# Side-chain variants of a minibinder against an Algoriphagus heavy-metal-associated domain protein

The target is a heavy-metal-associated domain-containing protein from Algoriphagus, and the sequence used here may represent a single domain of it.

Target sequence: MNLLSENIFPGDLGKTFLVNTNSQKDLTKIKDALTNLEQIDRVEIHAETYPVEISVFVNTLVPISLIEEKVFEIGCHALPKGPVIP

The binding site spans strands, their adjoining loops and nearby helical segments. The binder is a 91-residue miniprotein that meets this surface with two helices.

Starting binder sequence: STAAERARNARIKAKYMRFMIIFGRSMIKIMRERRRAAAEKGEIEEEEIEVTRAELRAFIKSFVEIMEEYLGPRVSFSERDVDSMTDEAMQ

In silico complex, binder last:
């Protein structure tokens, strides 16, 4: 029901997610999996602290659940930083 | 109305409590791995490897403060909630 908060919008700001790993192996897998998607322009990883932050930039409307599902498939959890879906 | 709003907020709160516990458990694993490596190098003592309840609580409290900023005023976490999440993540 919160359609506007369920998606990542194209733009310069991207959407940041918290991830529950700091392993370079896991982070590389996550970045590779996400950047292989045509809808995703790039992924920036900010691993200076835990939780690690990843920022996802898209060229079309992308559901937040797609990011959550891809990260879960790798064995990690991604939590969107910002408004929550009900 | 008010009942529906409370139910929605309760679901959001429960979801985030579960994630804070998961992130807390991962923090314990990460810290233990780093400390074990440091102990092998003689940089810390063996008894310093384990993450204390106080350390985990401080992490969860910090995480809660970050999440409250994004969740808004309708979802908040009490000190009891922080303690509950800490105790569960310590298991």
């Amino acid at each position: 029901m919160n359609l506007l908060s369920e998606n990542i919008f194209p733009g310069d700001l991207g959407k940041t997610f918290l991830v529950n790993t700091n392993s370079q192996k896991d982070l590389t897998k996550i970045k590779d999996a996400l950047t292989n998607l045509e809808q995703i322009d790039r992924v920036e990883i900010h691993a200076e602290t835990y939780p690690v932050e990843i920022s996802v930039f898209v060229n079309t409307l992308v559901p937040i659940s797609l990011i959550e599902e891809k990260v879960f498939e790798i064995g990690c959890h991604a939590l969107p930083k910002g408004p929550v879906i009900p | 109305s008010t009942a529906a709003e409370r139910a929605r907020n309760a679901r959001i709160k429960a979801k985030y409590m579960r994630f804070m516990i998961i992130f807390g458990r991962s923090m314990i694993k990460i810290m233990r791995e780093r400390r074990r490596a440091a102990a092998e190098k003689g940089e810390i003592e063996e008894e310093e490897i384990e993450v204390t309840r106080a350390e985990l609580r401080a992490f969860i409290k910090s995480f809660v403060e970050i999440m409250e900023e994004y969740l808004g005023p309708r979802v908040s976490f009490s000190e009891r909630d922080v303690d509950s999440m800490t105790d569960e993540a310590m298991q």

On the target, strand residues L18, V19 and L79 offer a hydrophobic surface, accompanied by the loop residues N20, Y50, P51 and H77. In the starting design, binder helix 1 addresses this region through Y16, F19, I22, F23, S26, M27 and I30. Binder helix 2 adds F59 and F63, while its Y70 and L71 reach the target's C-terminal loop.

All structures and binding outcomes described here are computational predictions, not measurements. Each variant is made from, and compared with, the best design so far, called the incumbent.

## Helix 1 and the target's strands

The first variant changes F to T at position 19 of the binder and is expected to help. The phenylalanine lies against target H77 and L79, whereas the threonine touches only L79. Binder F63 and M67 also come into contact with target L79. A plausible inference is that removing the bulky ring lets helix 2 settle against this leucine. T19 is carried forward in the new incumbent.

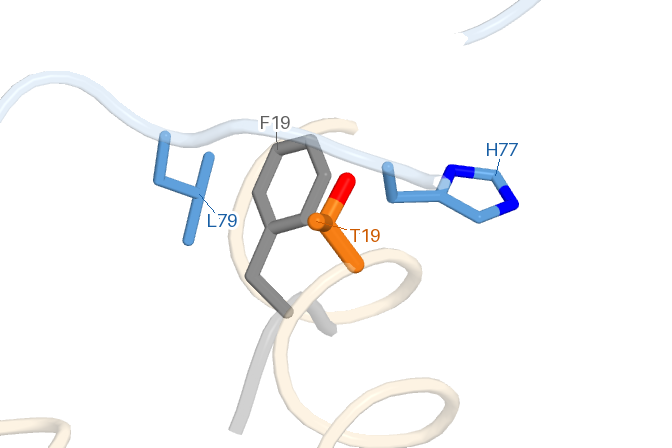
F to T at binder position 19, with the old side chain in gray, the new one in orange, and target H77 and L79 in blue. Throughout, dashed lines are the polar contacts of just the one model drawn; the text follows the consensus of the predictions, so the two can differ.

## Helix 1, the target's N terminus and the N20 loop

Changing R to V at position 8 is expected to make little difference. The long arginine reaches target M1, while the short valine has no lasting contact with the target. Further along the helix, binder S26 gains packing against target Y50. The contact with M1 appears dispensable, and the incumbent keeps R8.

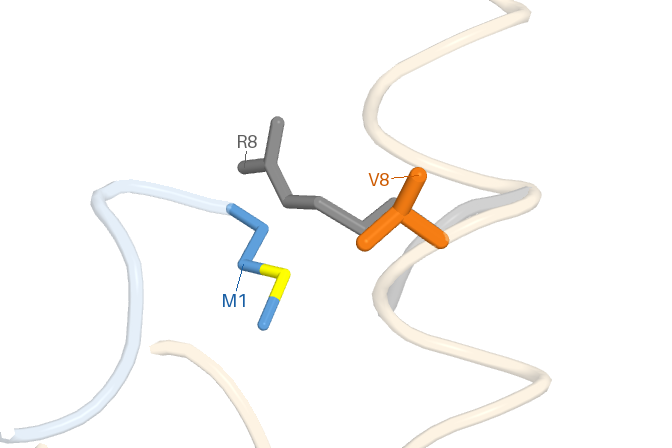
R to V at binder position 8, beside target M1.

A mutation of I to T at position 12 is likewise predicted to be neutral. The smaller, more polar threonine gives up the isoleucine's contact with target M1. Elsewhere, binder Y16 forms a hydrogen bond to target E68, and binder S26 stops packing against target N20. These changes may offset one another, or each may be minor. The incumbent stands.

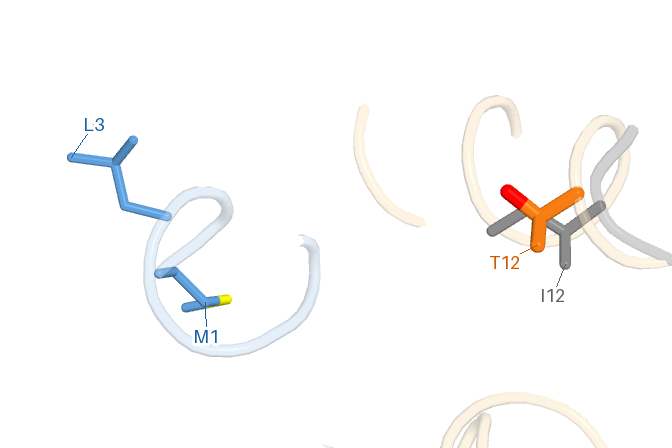
I to T at binder position 12, with target M1 and L3.

The variant with S to N at position 26 is expected to hurt binding. Serine nestles against target N20 and hydrogen bonds to its side chain and backbone; asparagine retains only the backbone bond. The small hydroxyl probably fits this polar spot better than a longer amide does. Binder Y70 also loses contact with target G82. A new salt bridge from binder R8 to target E6 and a hydrogen bond from binder Y16 to target E68 do not compensate, so S26 stays.

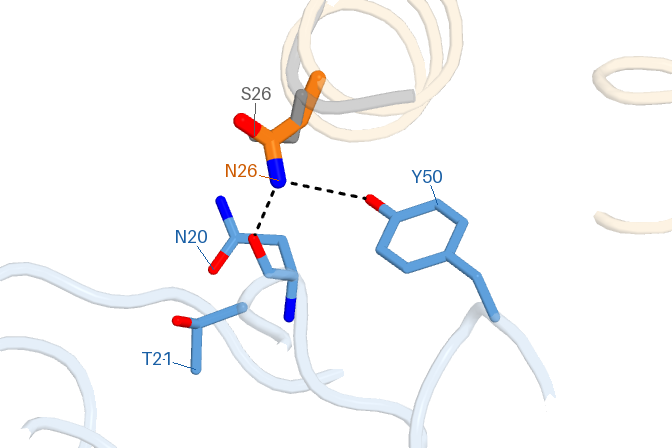
S to N at binder position 26, near target N20, T21 and Y50.

With I to M at position 12, predicted binding is essentially unchanged. The flexible methionine rests on target L4 instead of M1, and binder Y16 again bonds to target E68. Since threonine is also tolerated, this position seems undemanding about size and polarity. The incumbent retains I12.

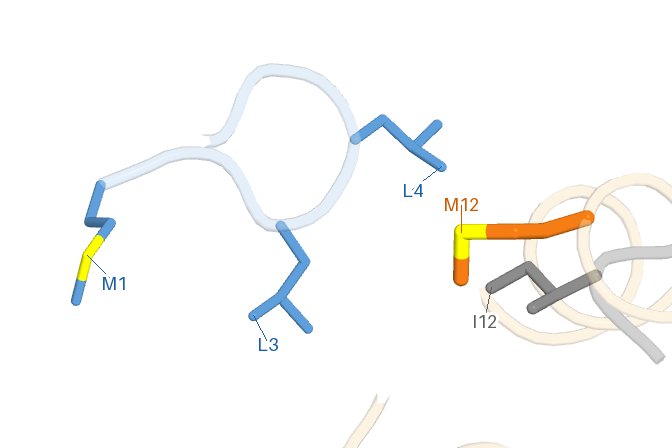
I to M at binder position 12, alongside target M1, L3 and L4.

## Helix 2 and the target's loops

Replacing the binder residue by a mutation of F to I at position 59 is expected neither to help nor to hurt. The ring lies against target Y50 and P51, but isoleucine holds no consistent contact. Binder Y16 gains a hydrogen bond to target E68 and packing with P80, and binder F23 reaches target A78. In exchange, the backbone hydrogen bonds linking binder F23 to target Y50 and binder S26 to target N20 disappear, as does contact between binder Y70 and target G82. The contacts seem to redistribute without net benefit, and the variant is set aside.

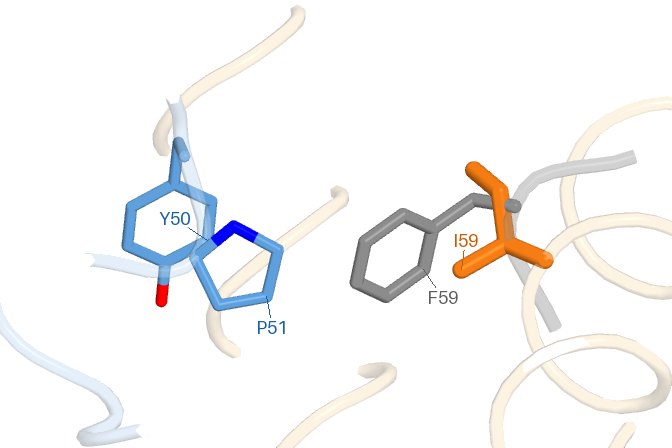
F to I at binder position 59, with target Y50 and P51.

Little change is expected from Y to M at position 70. In the incumbent, the tyrosine spreads across target P80, G82 and V84. Methionine keeps only P80, while binder Y16 gains its hydrogen bond to target E68. Broad aromatic coverage of this loop appears unnecessary, but the mutation offers no advantage and Y70 remains.

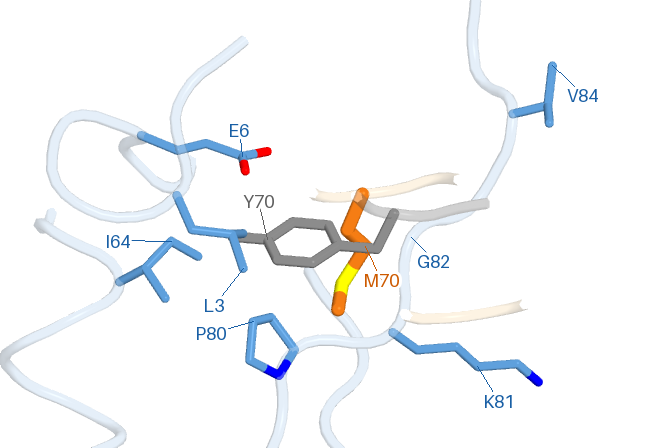
Y to M at binder position 70, among target residues including P80, G82 and V84.

## Helix 1, the hydrophobic surface and target Y50

The mutation of F to W at position 23 is expected to hurt severely. The phenylalanine sits among target L18, V19, N20, P51, H77 and L79 and makes a backbone hydrogen bond with target Y50. With tryptophan, the binder cannot be placed reliably on the target, so no new contacts can be described. The likely explanation is that a niche fitted to a phenyl ring cannot accept the larger indole. F23 is kept.

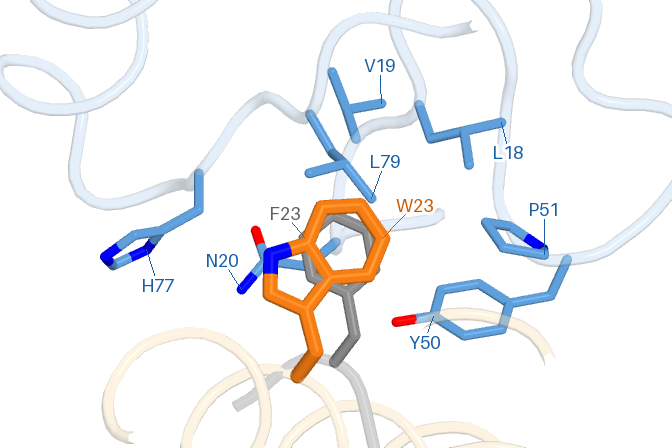
F to W at binder position 23, with target residues including L18, N20, P51, H77 and L79.

Changing M to Y at position 27 is expected to help. Both side chains lean on target Y50, and no contacts are gained or lost elsewhere, so the contact pattern alone does not explain the benefit. A rigid aromatic ring may simply complement the target tyrosine better than a flexible thioether chain. This variant, carrying T19 and Y27, becomes the incumbent.

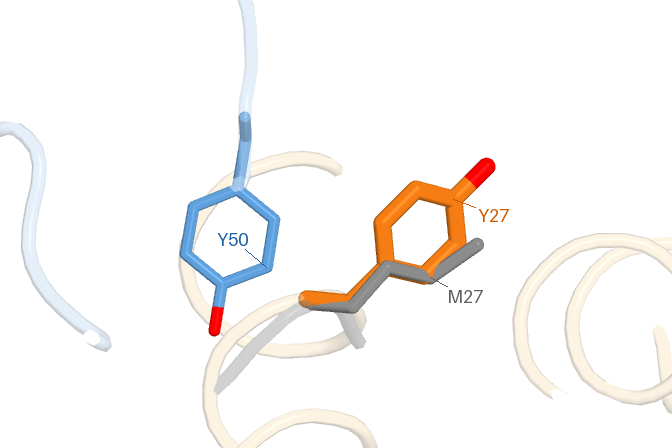
M to Y at binder position 27, next to target Y50.

## The binder loop after helix 2

For R to V at position 74, the prediction is about level with the incumbent. Arginine only grazes target M1, whereas valine makes a hydrophobic contact with target L4. Binder P73 also meets target L3, and binder Y70 hydrogen bonds to the backbone of target S5. Extra contacts along the target's N terminus seem to add little, and the mutation is not retained.

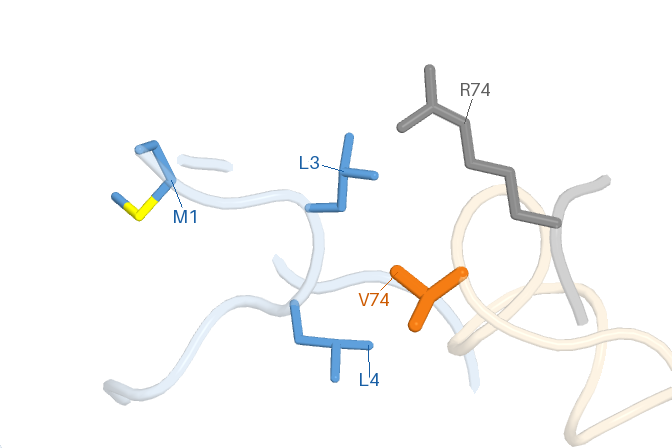
R to V at binder position 74, near target M1, L3 and L4.

## Around target H77 and L79

A change of I to S at position 22 is expected to hurt. Serine still touches target H77, but offers its ring much less nonpolar surface than isoleucine. Binder S26 also loses its hydrogen bond to the target N20 side chain, and binder Y70 leaves target G82. New contacts from binder Y16, T19 and S26 to target E68, H77 and Y50, respectively, do not make up the difference. Either thinner packing or the lost bond could be responsible. I22 stays.

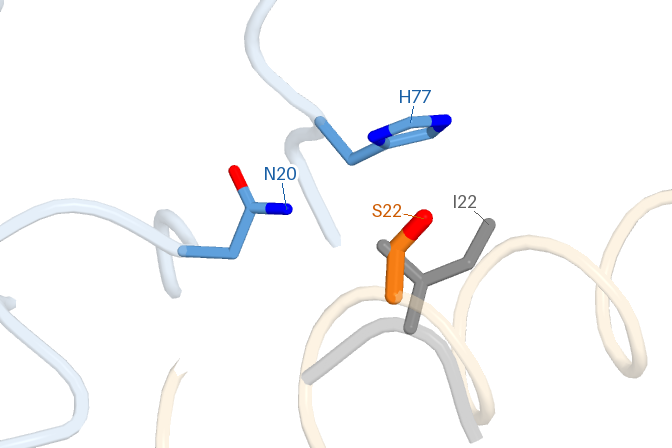
I to S at binder position 22, with target N20 and H77.

No appreciable effect is expected from M to F at position 67. Methionine contacts target L79, and phenylalanine extends that contact to target L18. There appears to be room for a ring on this hydrophobic surface but no reward for it, so the incumbent keeps M67.

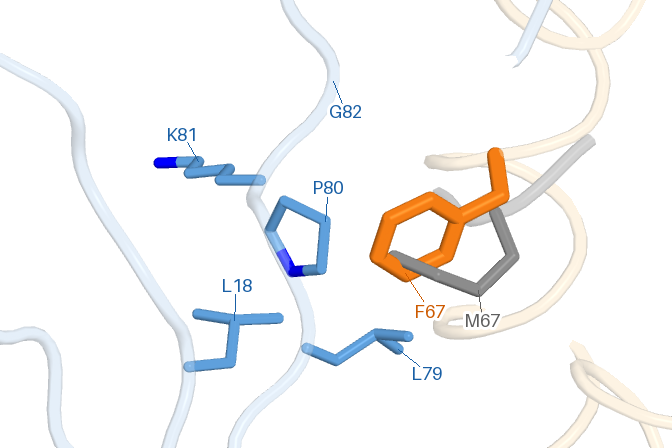
M to F at binder position 67, beside target residues including L18, L79 and P80.

## Near the target's termini

The conservative mutation of R to K at position 8 is predicted to leave binding much as it is. The positive charge is preserved, and the contact moves from target M1 to N2. Together with the valine result, this suggests that neither charge nor reach matters much here. The incumbent is unchanged.

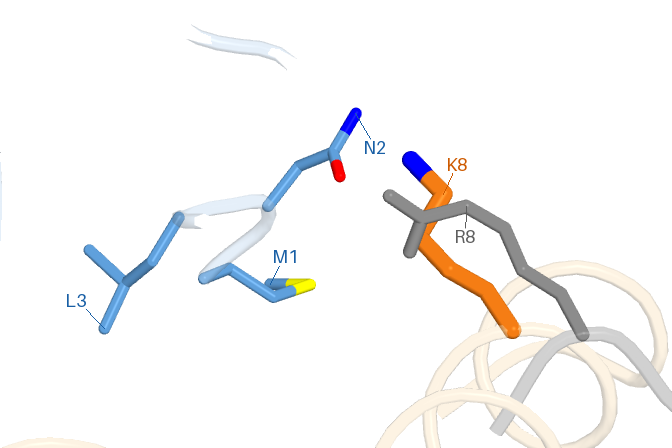
R to K at binder position 8, with target M1, N2 and L3.

The variant with N to T at position 9 is also expected to be neutral. Neither side chain engages the target persistently, which probably explains why one polar residue can stand in for the other. It is not carried forward.

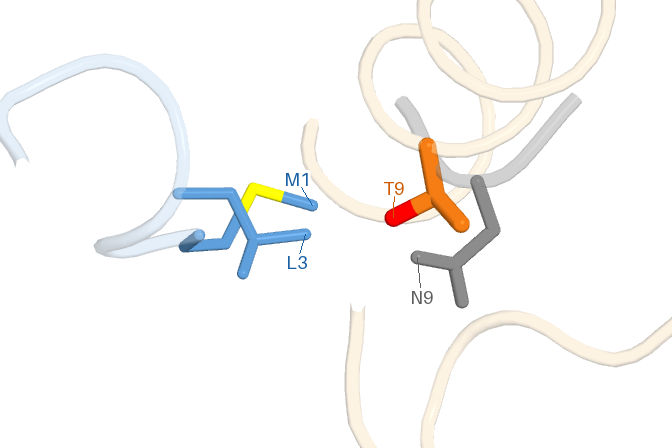
N to T at binder position 9, shown with target M1 and L3.

Mutating L to Y at position 71 is expected to hurt. The incumbent's leucine rests against target L3, while tyrosine merely brushes target V84, and the binder shifts on the target. The longer, hydroxyl-tipped ring may not fit the leucine's space without disturbing how the proteins meet. L71 is retained.

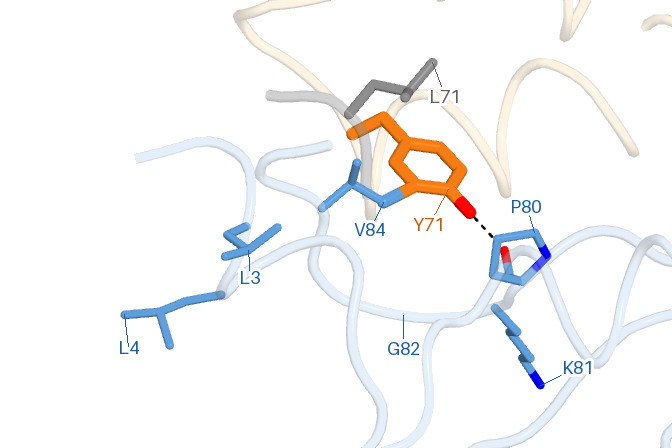
L to Y at binder position 71, among target residues including L3, P80 and V84.

## Helix 2 beside target Y50 and P51

Changing F to L at position 59 is expected to help greatly. The ring's packing against target Y50 and P51 gives way to a glancing contact with Y50. Binder Y16 gains a hydrogen bond to target E68 and packing with P80, binder F23 reaches target A78, and binder S26 loses its bond to the target N20 backbone.

A smaller side chain may let helix 1 seat more favorably, but size alone is insufficient, because isoleucine brings the same new contacts without benefit. Leucine generally suits helices better, and here it preserves the backbone hydrogen bond between binder F23 and target Y50. However, only leucine is tested with binder Y27 present, so the cause of the difference remains uncertain. L59 is carried forward.

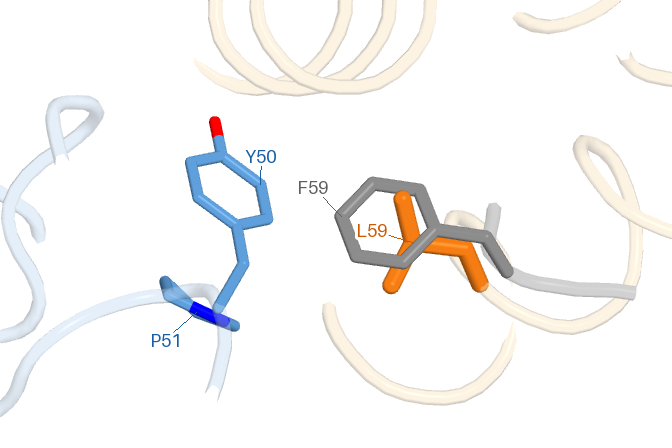
F to L at binder position 59, beside target Y50 and P51.

## The interface as a whole

The best design overall combines F to T at position 19, M to Y at position 27 and F to L at position 59. It is predicted to bind far better than the starting design, and its interface is modelled with confidence.

Final binder sequence: STAAERARNARIKAKYMRTMIIFGRSYIKIMRERRRAAAEKGEIEEEEIEVTRAELRALIKSFVEIMEEYLGPRVSFSERDVDSMTDEAMQ

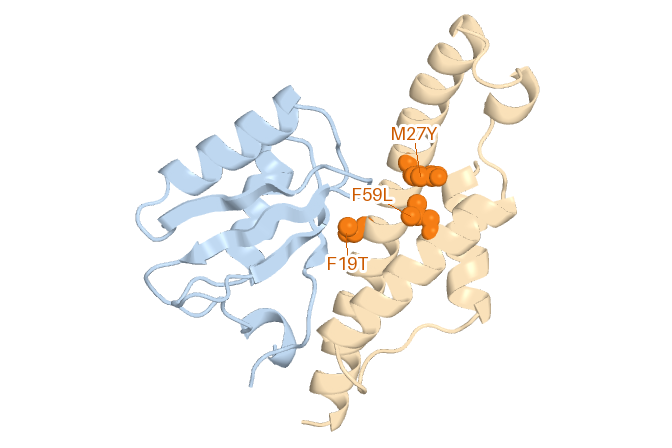
The whole final complex, with the target in pale blue, the binder in pale orange and the side chains that differ from the start as orange spheres.

The predictions favor a binder anchored by phenylalanine at position 23, among target L18, P51, H77 and L79. Around it, they favor a hydrophobic isoleucine at 22 against target H77, a small serine at 26 bonded to the target N20 side chain, and tyrosine at 27 against target Y50. Threonine at 19 and leucine at 59 are preferred to phenylalanine, although each touches less of the target directly. Binder F63, I66 and M67 add nonpolar packing on the strands, while binder K15 and Y16 meet target E68 through a salt bridge and a hydrogen bond, respectively, whose individual value is untested.

Binder positions 8, 9, 12, 67, 70 and 74 tolerate the substitutions tried without predicted gain. The changes to avoid, by these predictions, are tryptophan at 23, asparagine at 26, serine at 22 and tyrosine at 71.